# A nanobody against an Mth938-like domain-containing protein

Target, a bacterial Mth938-like domain-containing protein: MRPGPETGPAACYGGLMHIDSYEFGHIVIDGKSYRQDLLIWPGRILSDWWRAEGHLLQIVDVYEALAANPQVLVVGMGQPGRMQVDPALAAHLKDQGVELIALPTREACQFINRLEGKRRLAAALHLTC

Starting nanobody, numbered sequentially along the chain: DVQLQASGGGSVQAGGSLRLSCVASQNVSSFPSIGWYRQVPGSQRERVALILFGTPYYAGSVEGRFTISRDNAKNSIYLQMNNLKPEDSAVYYCRAFNGDIYWGQGTQVTVSS

The two are predicted to dock like this:
Amino acid sequence: MRPGPETGPAACYGGLMHIDSYEFGHIVIDGKSYRQDLLIWPGRILSDWWRAEGHLLQIVDVYEALAANPQVLVVGMGQPGRMQVDPALAAHLKDQGVELIALPTREACQFINRLEGKRRLAAALHLTC
Amino acid sequence: DVQLQASGGGSVQAGGSLRLSCVASQNVSSFPSIGWYRQVPGSQRERVALILFGTPYYAGSVEGRFTISRDNAKNSIYLQMNNLKPEDSAVYYCRAFNGDIYWGQGTQVTVSS
């Protein structure tokens, strides 16, 4: 049985992103500080990233990350976790076979580091409330 | 590389209509995202209307007034803008995304009261 379209090059599981630390409003990834919300996909961090609605994550907010064919989308919902995932986005992810993991951002960061190198991942991180 | 050329901007009175065109240098019909952004001086570019994975998306401020469409034979993407308002005044950019981001040159839309 042949693998589906999410099968990438053999090296794609040697993930290079590591979250060094997170605190409210401030994240350090691979030694670089960010103080705005982030959209992340293999090989790319988009640091000038805005949502159409501040506490609702919609497909229009994450399509760049989805175009990278991730196996999982990790959503950091902010701290304490007020951002919600649009049910239409959740349904789209299910239809595409993309696992959705939505957690408060501290927990999301820990989860991302556990997946590093094991799954092709994308992330949408809200850093504040 | 994909080159995009936007045209069709101009001046119109409130309530009027304009049709923007964007011609791509190659077929972009399979790209995950193609469509239109706009920018008012001093602000970030904002999404206006996109075809995302084959399905149209519209910003809430333009829904019901703007229609995105495409003609794949002409490698063209269109934005029909009806019932224009002064707050629609901006530079409009077409954009294509296939893992890389391609921007067209802007075309000015000015809506007067």

Every structure and binding outcome here is predicted by computation, not measured.

## Around target Y63

Q: Binder S33, in CDR1, rests against target Y63. With S33T, would the nanobody be predicted to hold on more firmly?

A: No, less firmly. The variant cannot be placed reliably, perhaps because threonine's extra methyl crowds the tyrosine. The starting nanobody remains the working design, the baseline for each step until something beats it.

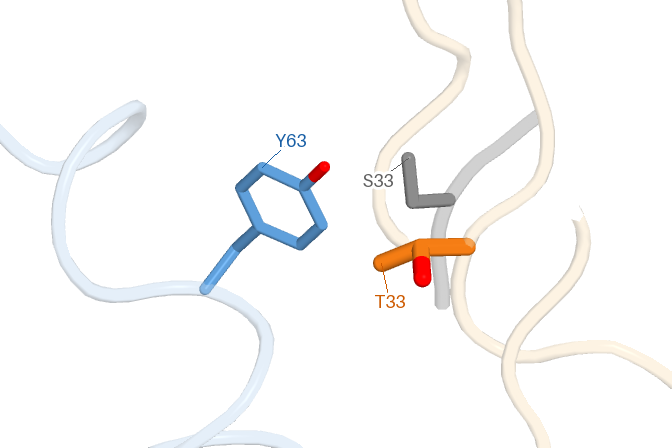
S33T beside target Y63, with the old side chain gray, the new one orange and the target blue. Here and below, any dashes link polar atoms that lie close in one sampled model; the text counts only contacts that most of the models share.

Q: Binder F53, in CDR2, also touches target Y63. Is predicted binding lower or higher after F53R?

A: Lower, with no dependable pose. A flexible, charged chain probably replaces ring-to-ring packing poorly.

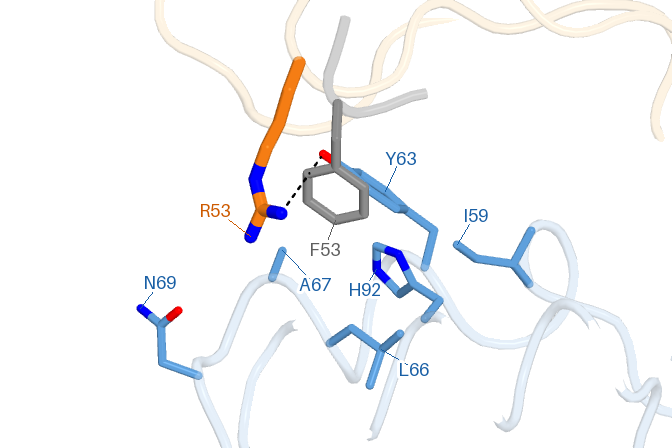
F53R with target I59, Y63, L66 and A67.

Q: Does predicted binding survive F53L, at the same contact with target Y63?

A: No, it weakens, and the placement is again uncertain. Leucine is hydrophobic too, so the broad aromatic face may be what matters.

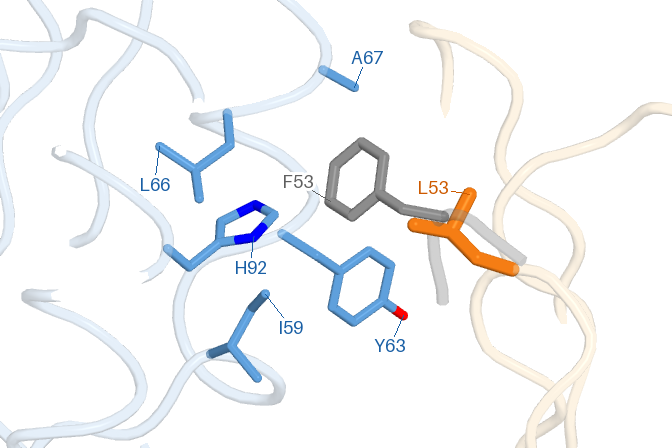
F53L with target I59, Y63, L66 and A67.

Q: In CDR3, binder F97 covers target Y63, E64 and A67, while binder I101 grazes target R44. Does F97M+I101F weaken or strengthen the modelled association?

A: It weakens it, leaving no trustworthy pose. Losing one ring or adding the other could be responsible.

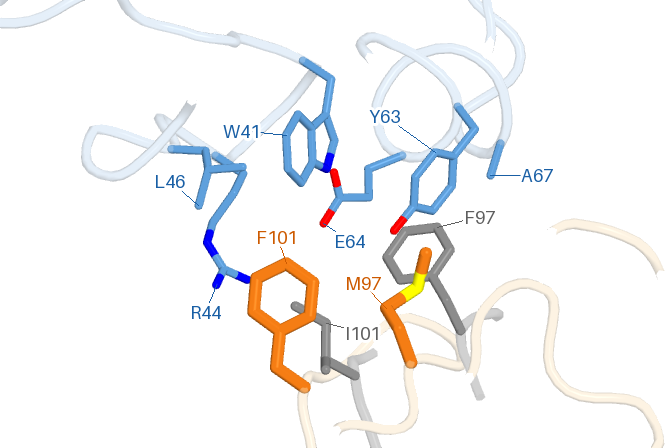
F97M+I101F with target R44, L46, Y63, E64 and A67.

Q: In CDR2, binder L50 meets target Y63 and binder Y57 meets target V60. Would L50A+Y57I give a better predicted binder?

A: No, a worse one, without a clear binding position. Both side chains shrink, plausibly removing packing surface, but their effects cannot be separated.

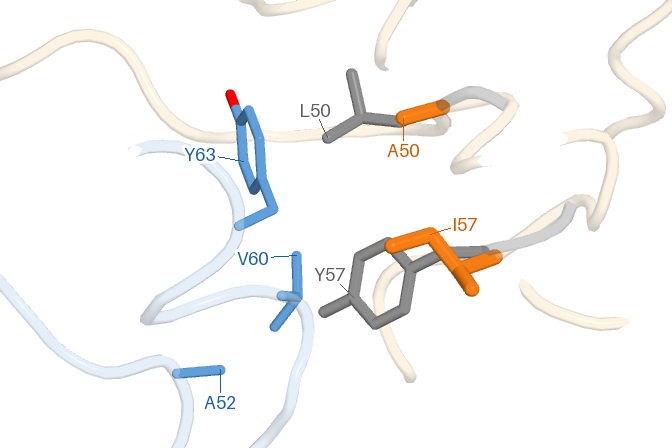
L50A+Y57I laid onto the earlier pose, with target V60 and Y63.

Q: Back at binder S33, against target Y63, would S33A be expected to grip more firmly?

A: Yes, far more firmly, and it becomes the working design. A33 still touches Y63, although binder F53 no longer does. A small nonpolar group probably fits against the ring without the cost of burying a hydroxyl.

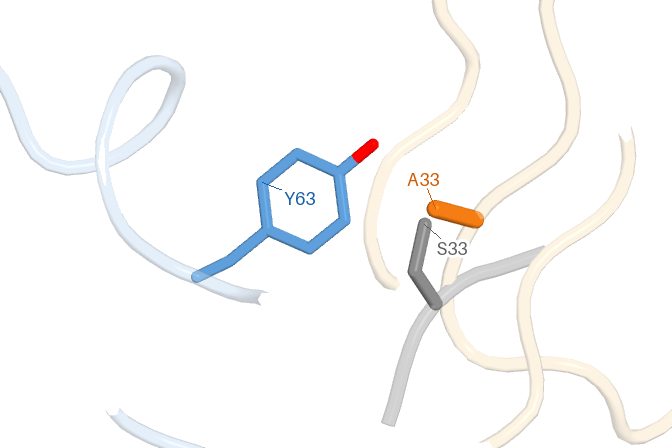
S33A beside target Y63.

Q: Binder A33 now sits against target Y63. Is computed binding lower or higher after A33W?

A: Much lower, and no convincing pose emerges. Together with the threonine result, this suggests very little room here.

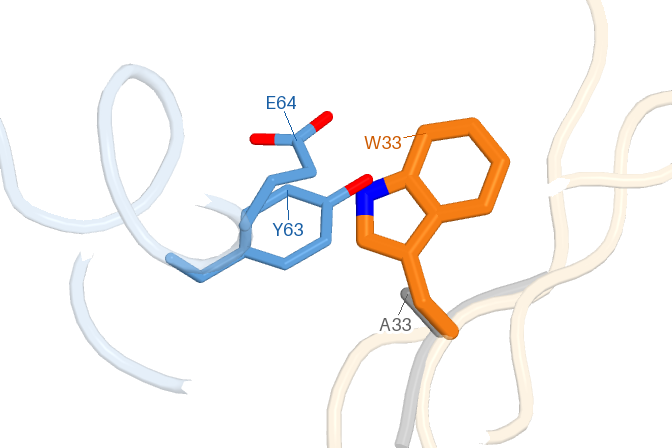
A33W laid onto the earlier pose, with target Y63 and E64.

## CDR2, CDR3 and the target helices

Q: Binder F53 now lacks a consistent target contact. Does predicted binding survive F53W intact?

A: Yes, and it improves, so W53 joins A33 in the working design. Both W53 and binder L52 gain contact with target I59. The larger ring seems to reach hydrophobic surface that phenylalanine misses.

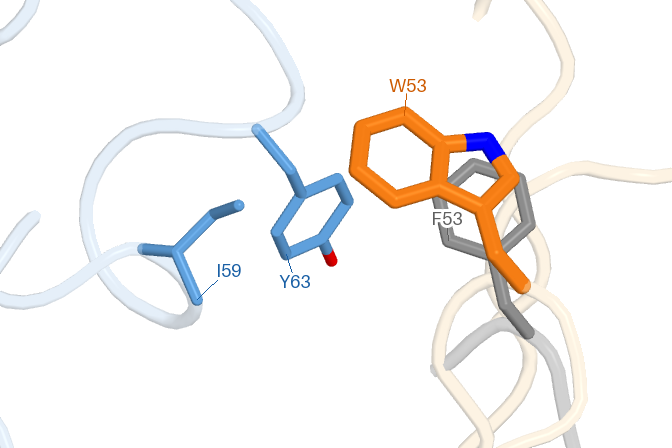
F53W with target I59 and Y63.

Q: Binder Y57 lies on target V60, and binder R95, in CDR3, hydrogen-bonds to target Y63 and forms a salt bridge with target E64. Does Y57H+R95T weaken or strengthen the predicted association?

A: It weakens it greatly, and the pose shifts. H57 still touches V60, but T95 holds nothing steadily. Binder R47 loses its salt bridge to target D61 and binder L50 leaves V60, while binder Y37 gains a hydrogen bond to Y63. Losing arginine's reach and charge is the likely cause, though histidine may contribute.

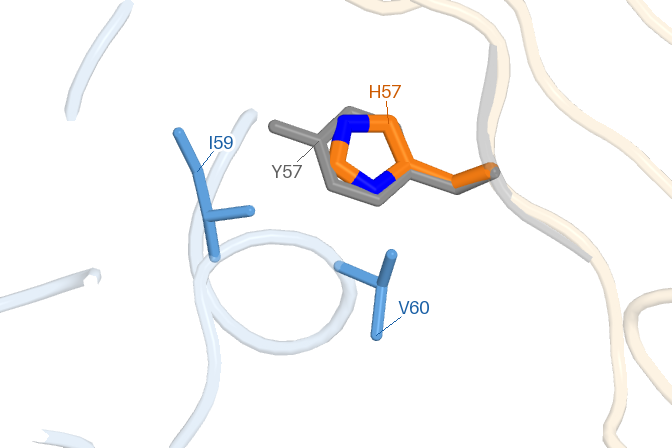
Y57H with target I59 and V60, the old binder laid onto the new pose.

Q: Binder I101 now rests on target L46, in a strand. Would I101D give a better predicted binder?

A: No, a worse one. The pose moves, D101 only brushes target M1, and binder L50 loses target V60. New contacts, from binder Y37 to target Y63 and binder W53 to target Y63 and L66, do not compensate. A carboxylate presumably makes a poor partner for leucine.

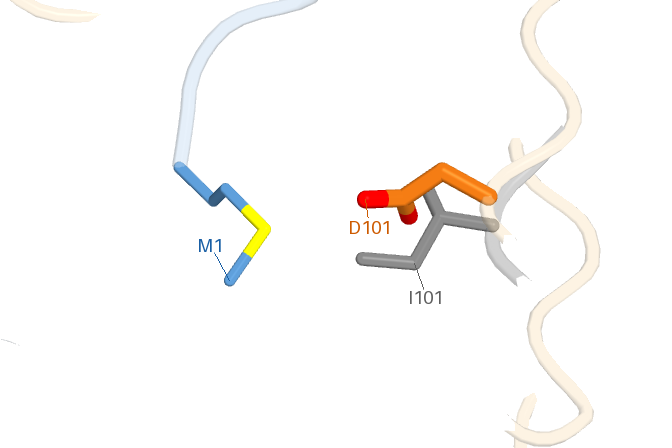
I101D with target M1, the old binder laid onto the new pose.

Q: Binder F97 spans target Y63, E64 and A67. With F97P, would the modelled hold be firmer?

A: No, far looser, with no reliable placement. Proline removes the aromatic surface and may also distort CDR3.

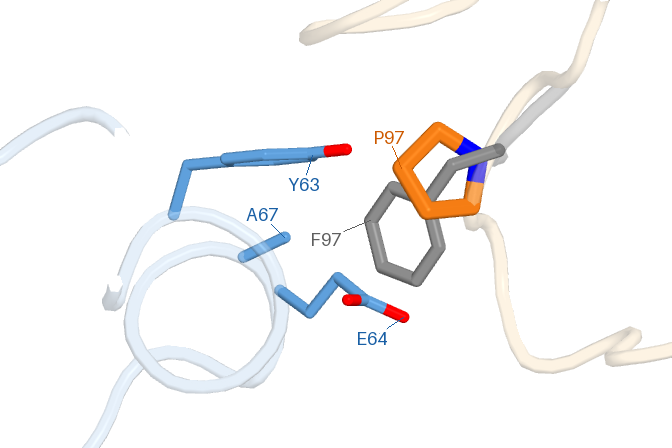
F97P with target Y63, E64 and A67.

Q: Binder L52, in CDR2, touches target I59, V60 and Y63, and binder Y57 touches V60. Is predicted binding lower or higher after L52F+Y57R?

A: Much lower. F52 keeps all of leucine's partners, but R57 finds no stable one. Binder R47 stops packing against V60, and binder L50 loses both V60 and Y63. Either added bulk or added charge could be disturbing this hydrophobic cluster.

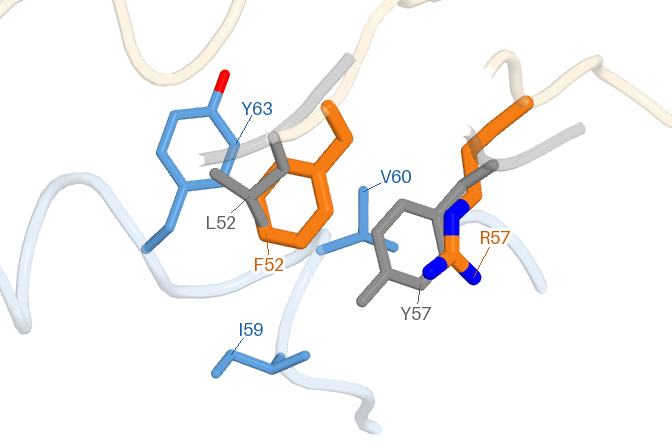
L52F+Y57R with target I59, V60 and Y63.

## CDR1 and the patch around target V60

Q: Binder V28, in CDR1, makes no lasting target contact. Does predicted binding survive V28I intact?

A: Yes, essentially unchanged. I28 also stays clear of the target, which probably explains why the extra carbon matters little. The working design keeps valine.

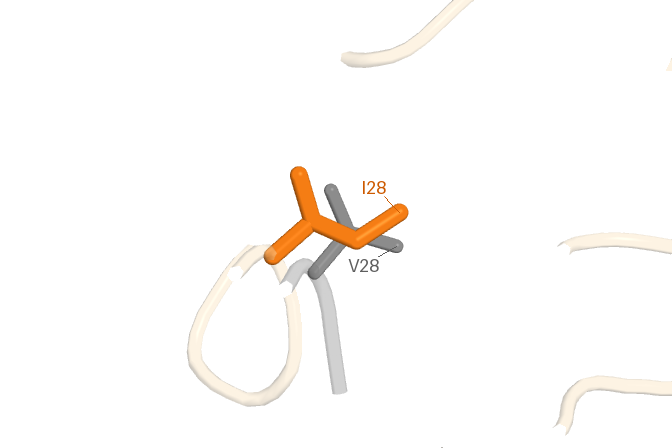
V28I, with no target residue near enough to draw.

Q: Binder L50 nestles against target V60 and Y63. Does L50F weaken or strengthen the computed association?

A: It weakens it. F50 keeps only Y63, binder R47 no longer packs against V60, and binder L52 loses target I59. The rigid ring seems to displace neighbours that leucine accommodates.

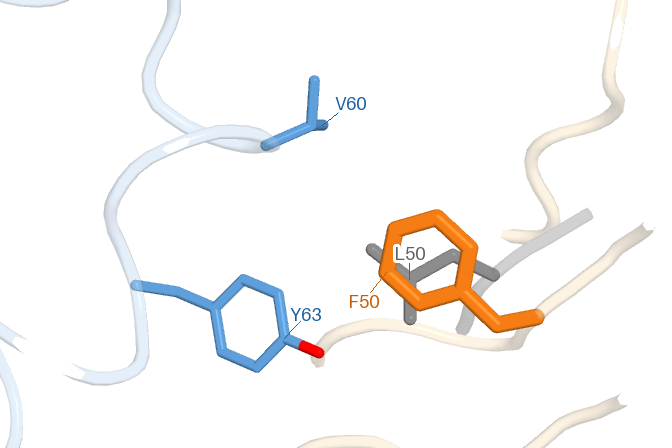
L50F with target V60 and Y63.

Q: Binder L52 reaches across target I59, V60 and Y63. Would L52P give a better predicted binder?

A: No, a much worse one, whose position cannot be pinned down. Proline lacks leucine's reach and a backbone NH, so both packing and loop shape may suffer.

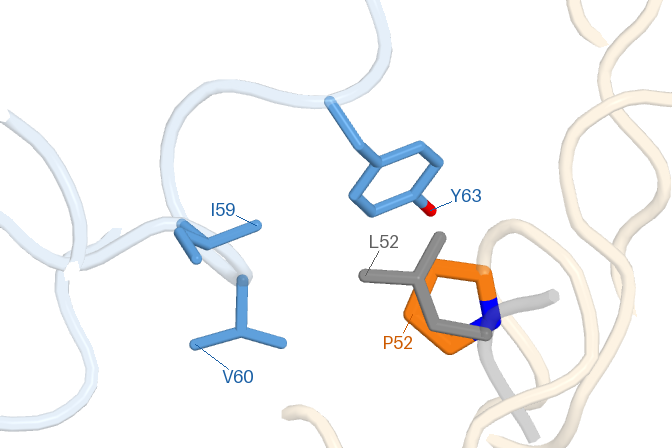
L52P with target I59, V60 and Y63.

Q: Binder L50 and L52 share target V60 and Y63, and L52 also meets target I59. With L50Y+L52P, would the predicted grip be firmer?

A: No, far weaker, again without a credible pose. L52P alone causes a large drop, so this says little about tyrosine except that it offers no rescue.

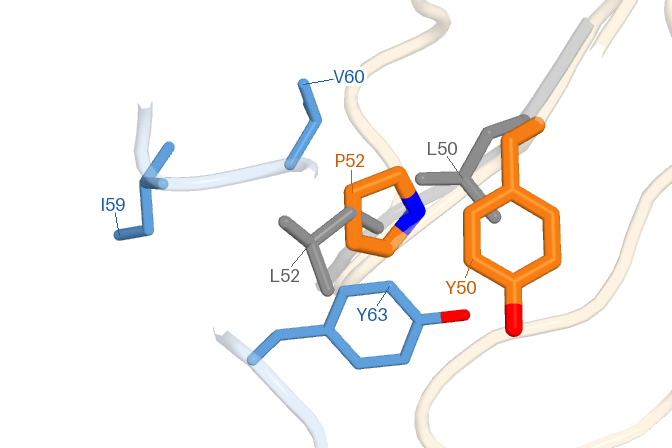
L50Y+L52P laid onto the earlier pose, with target I59, V60 and Y63.

Q: Binder Y57 leans on target V60. Is modelled binding lower or higher after Y57G?

A: Lower. G57 loses that contact, binder L50 also leaves V60, and binder L52 leaves target I59, although binder Q44 picks up target W50. The tyrosine probably both covers V60 and supports the nearby leucines.

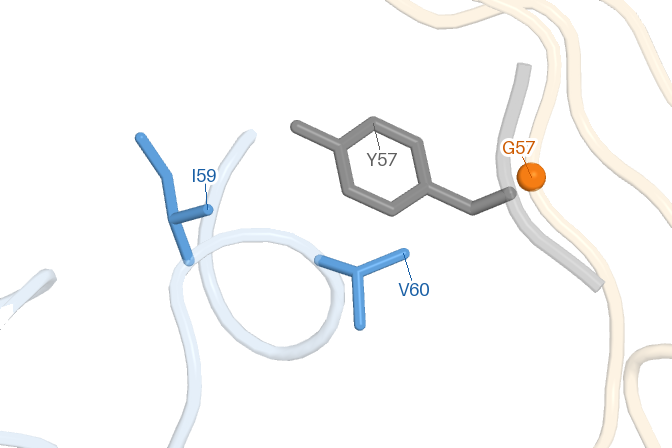
Y57G with target I59 and V60.

Q: Neither binder P32, in CDR1, nor binder N98, in CDR3, touches the target consistently. Does predicted binding survive P32I+N98T intact?

A: Yes, and it improves, so both enter the working design. I32 lightly touches target Y63 and A67, while T98 has no regular partner. Such faint contact hardly explains the gain. Loop shape may contribute, and neither substitution can be credited alone.

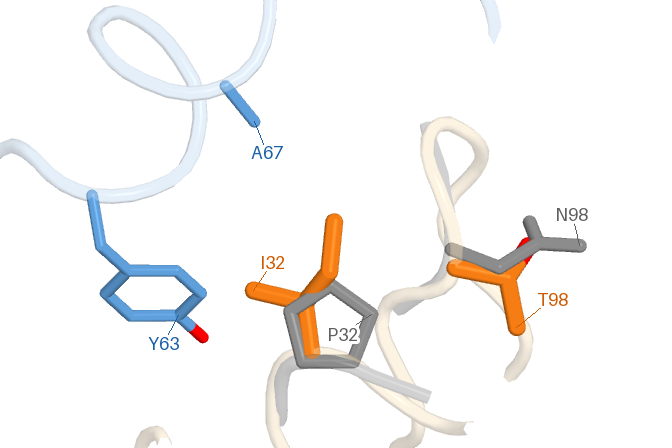
P32I+N98T with target Y63 and A67.

## The whole interface

The best design carries P32I+S33A+F53W+N98T. It has a confidently modelled interface and is predicted to bind far better than the start.

Final sequence: DVQLQASGGGSVQAGGSLRLSCVASQNVSSFIAIGWYRQVPGSQRERVALILWGTPYYAGSVEGRFTISRDNAKNSIYLQMNNLKPEDSAVYYCRAFTGDIYWGQGTQVTVSS

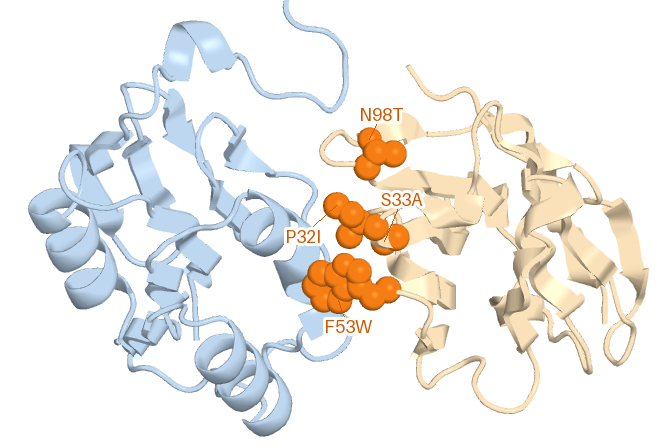
The final complex, with the target pale blue, the binder pale orange and side chains that differ from the start as orange spheres.

The predictions favor close, mostly hydrophobic packing around target I59, V60 and Y63. At binder position 33, tiny nonpolar alanine does best against Y63. Binder L50 and L52 cover V60 and Y63, with Y57 adding its ring over V60. A large aromatic at binder position 53 reaches I59, and binder F97 spans Y63, E64 and A67. Hydrophobic binder I101 suits target L46.

Long, positive side chains meet the target's acids. Binder R95 pairs with E64 and hydrogen-bonds to Y63. Framework R47, never substituted here, pairs with D61, hydrogen-bonds to the V60 backbone and joins binder E46 against target W50. Binder I32 and T98 are favored as a pair.

On the binder, the predictions argue against extra bulk at 33 or 50, proline at 52 or 97, arginine or leucine at 53, glycine at 57 and aspartate at 101. Above all, they favor side chains that fit beside target V60 and Y63 without dislodging their neighbours.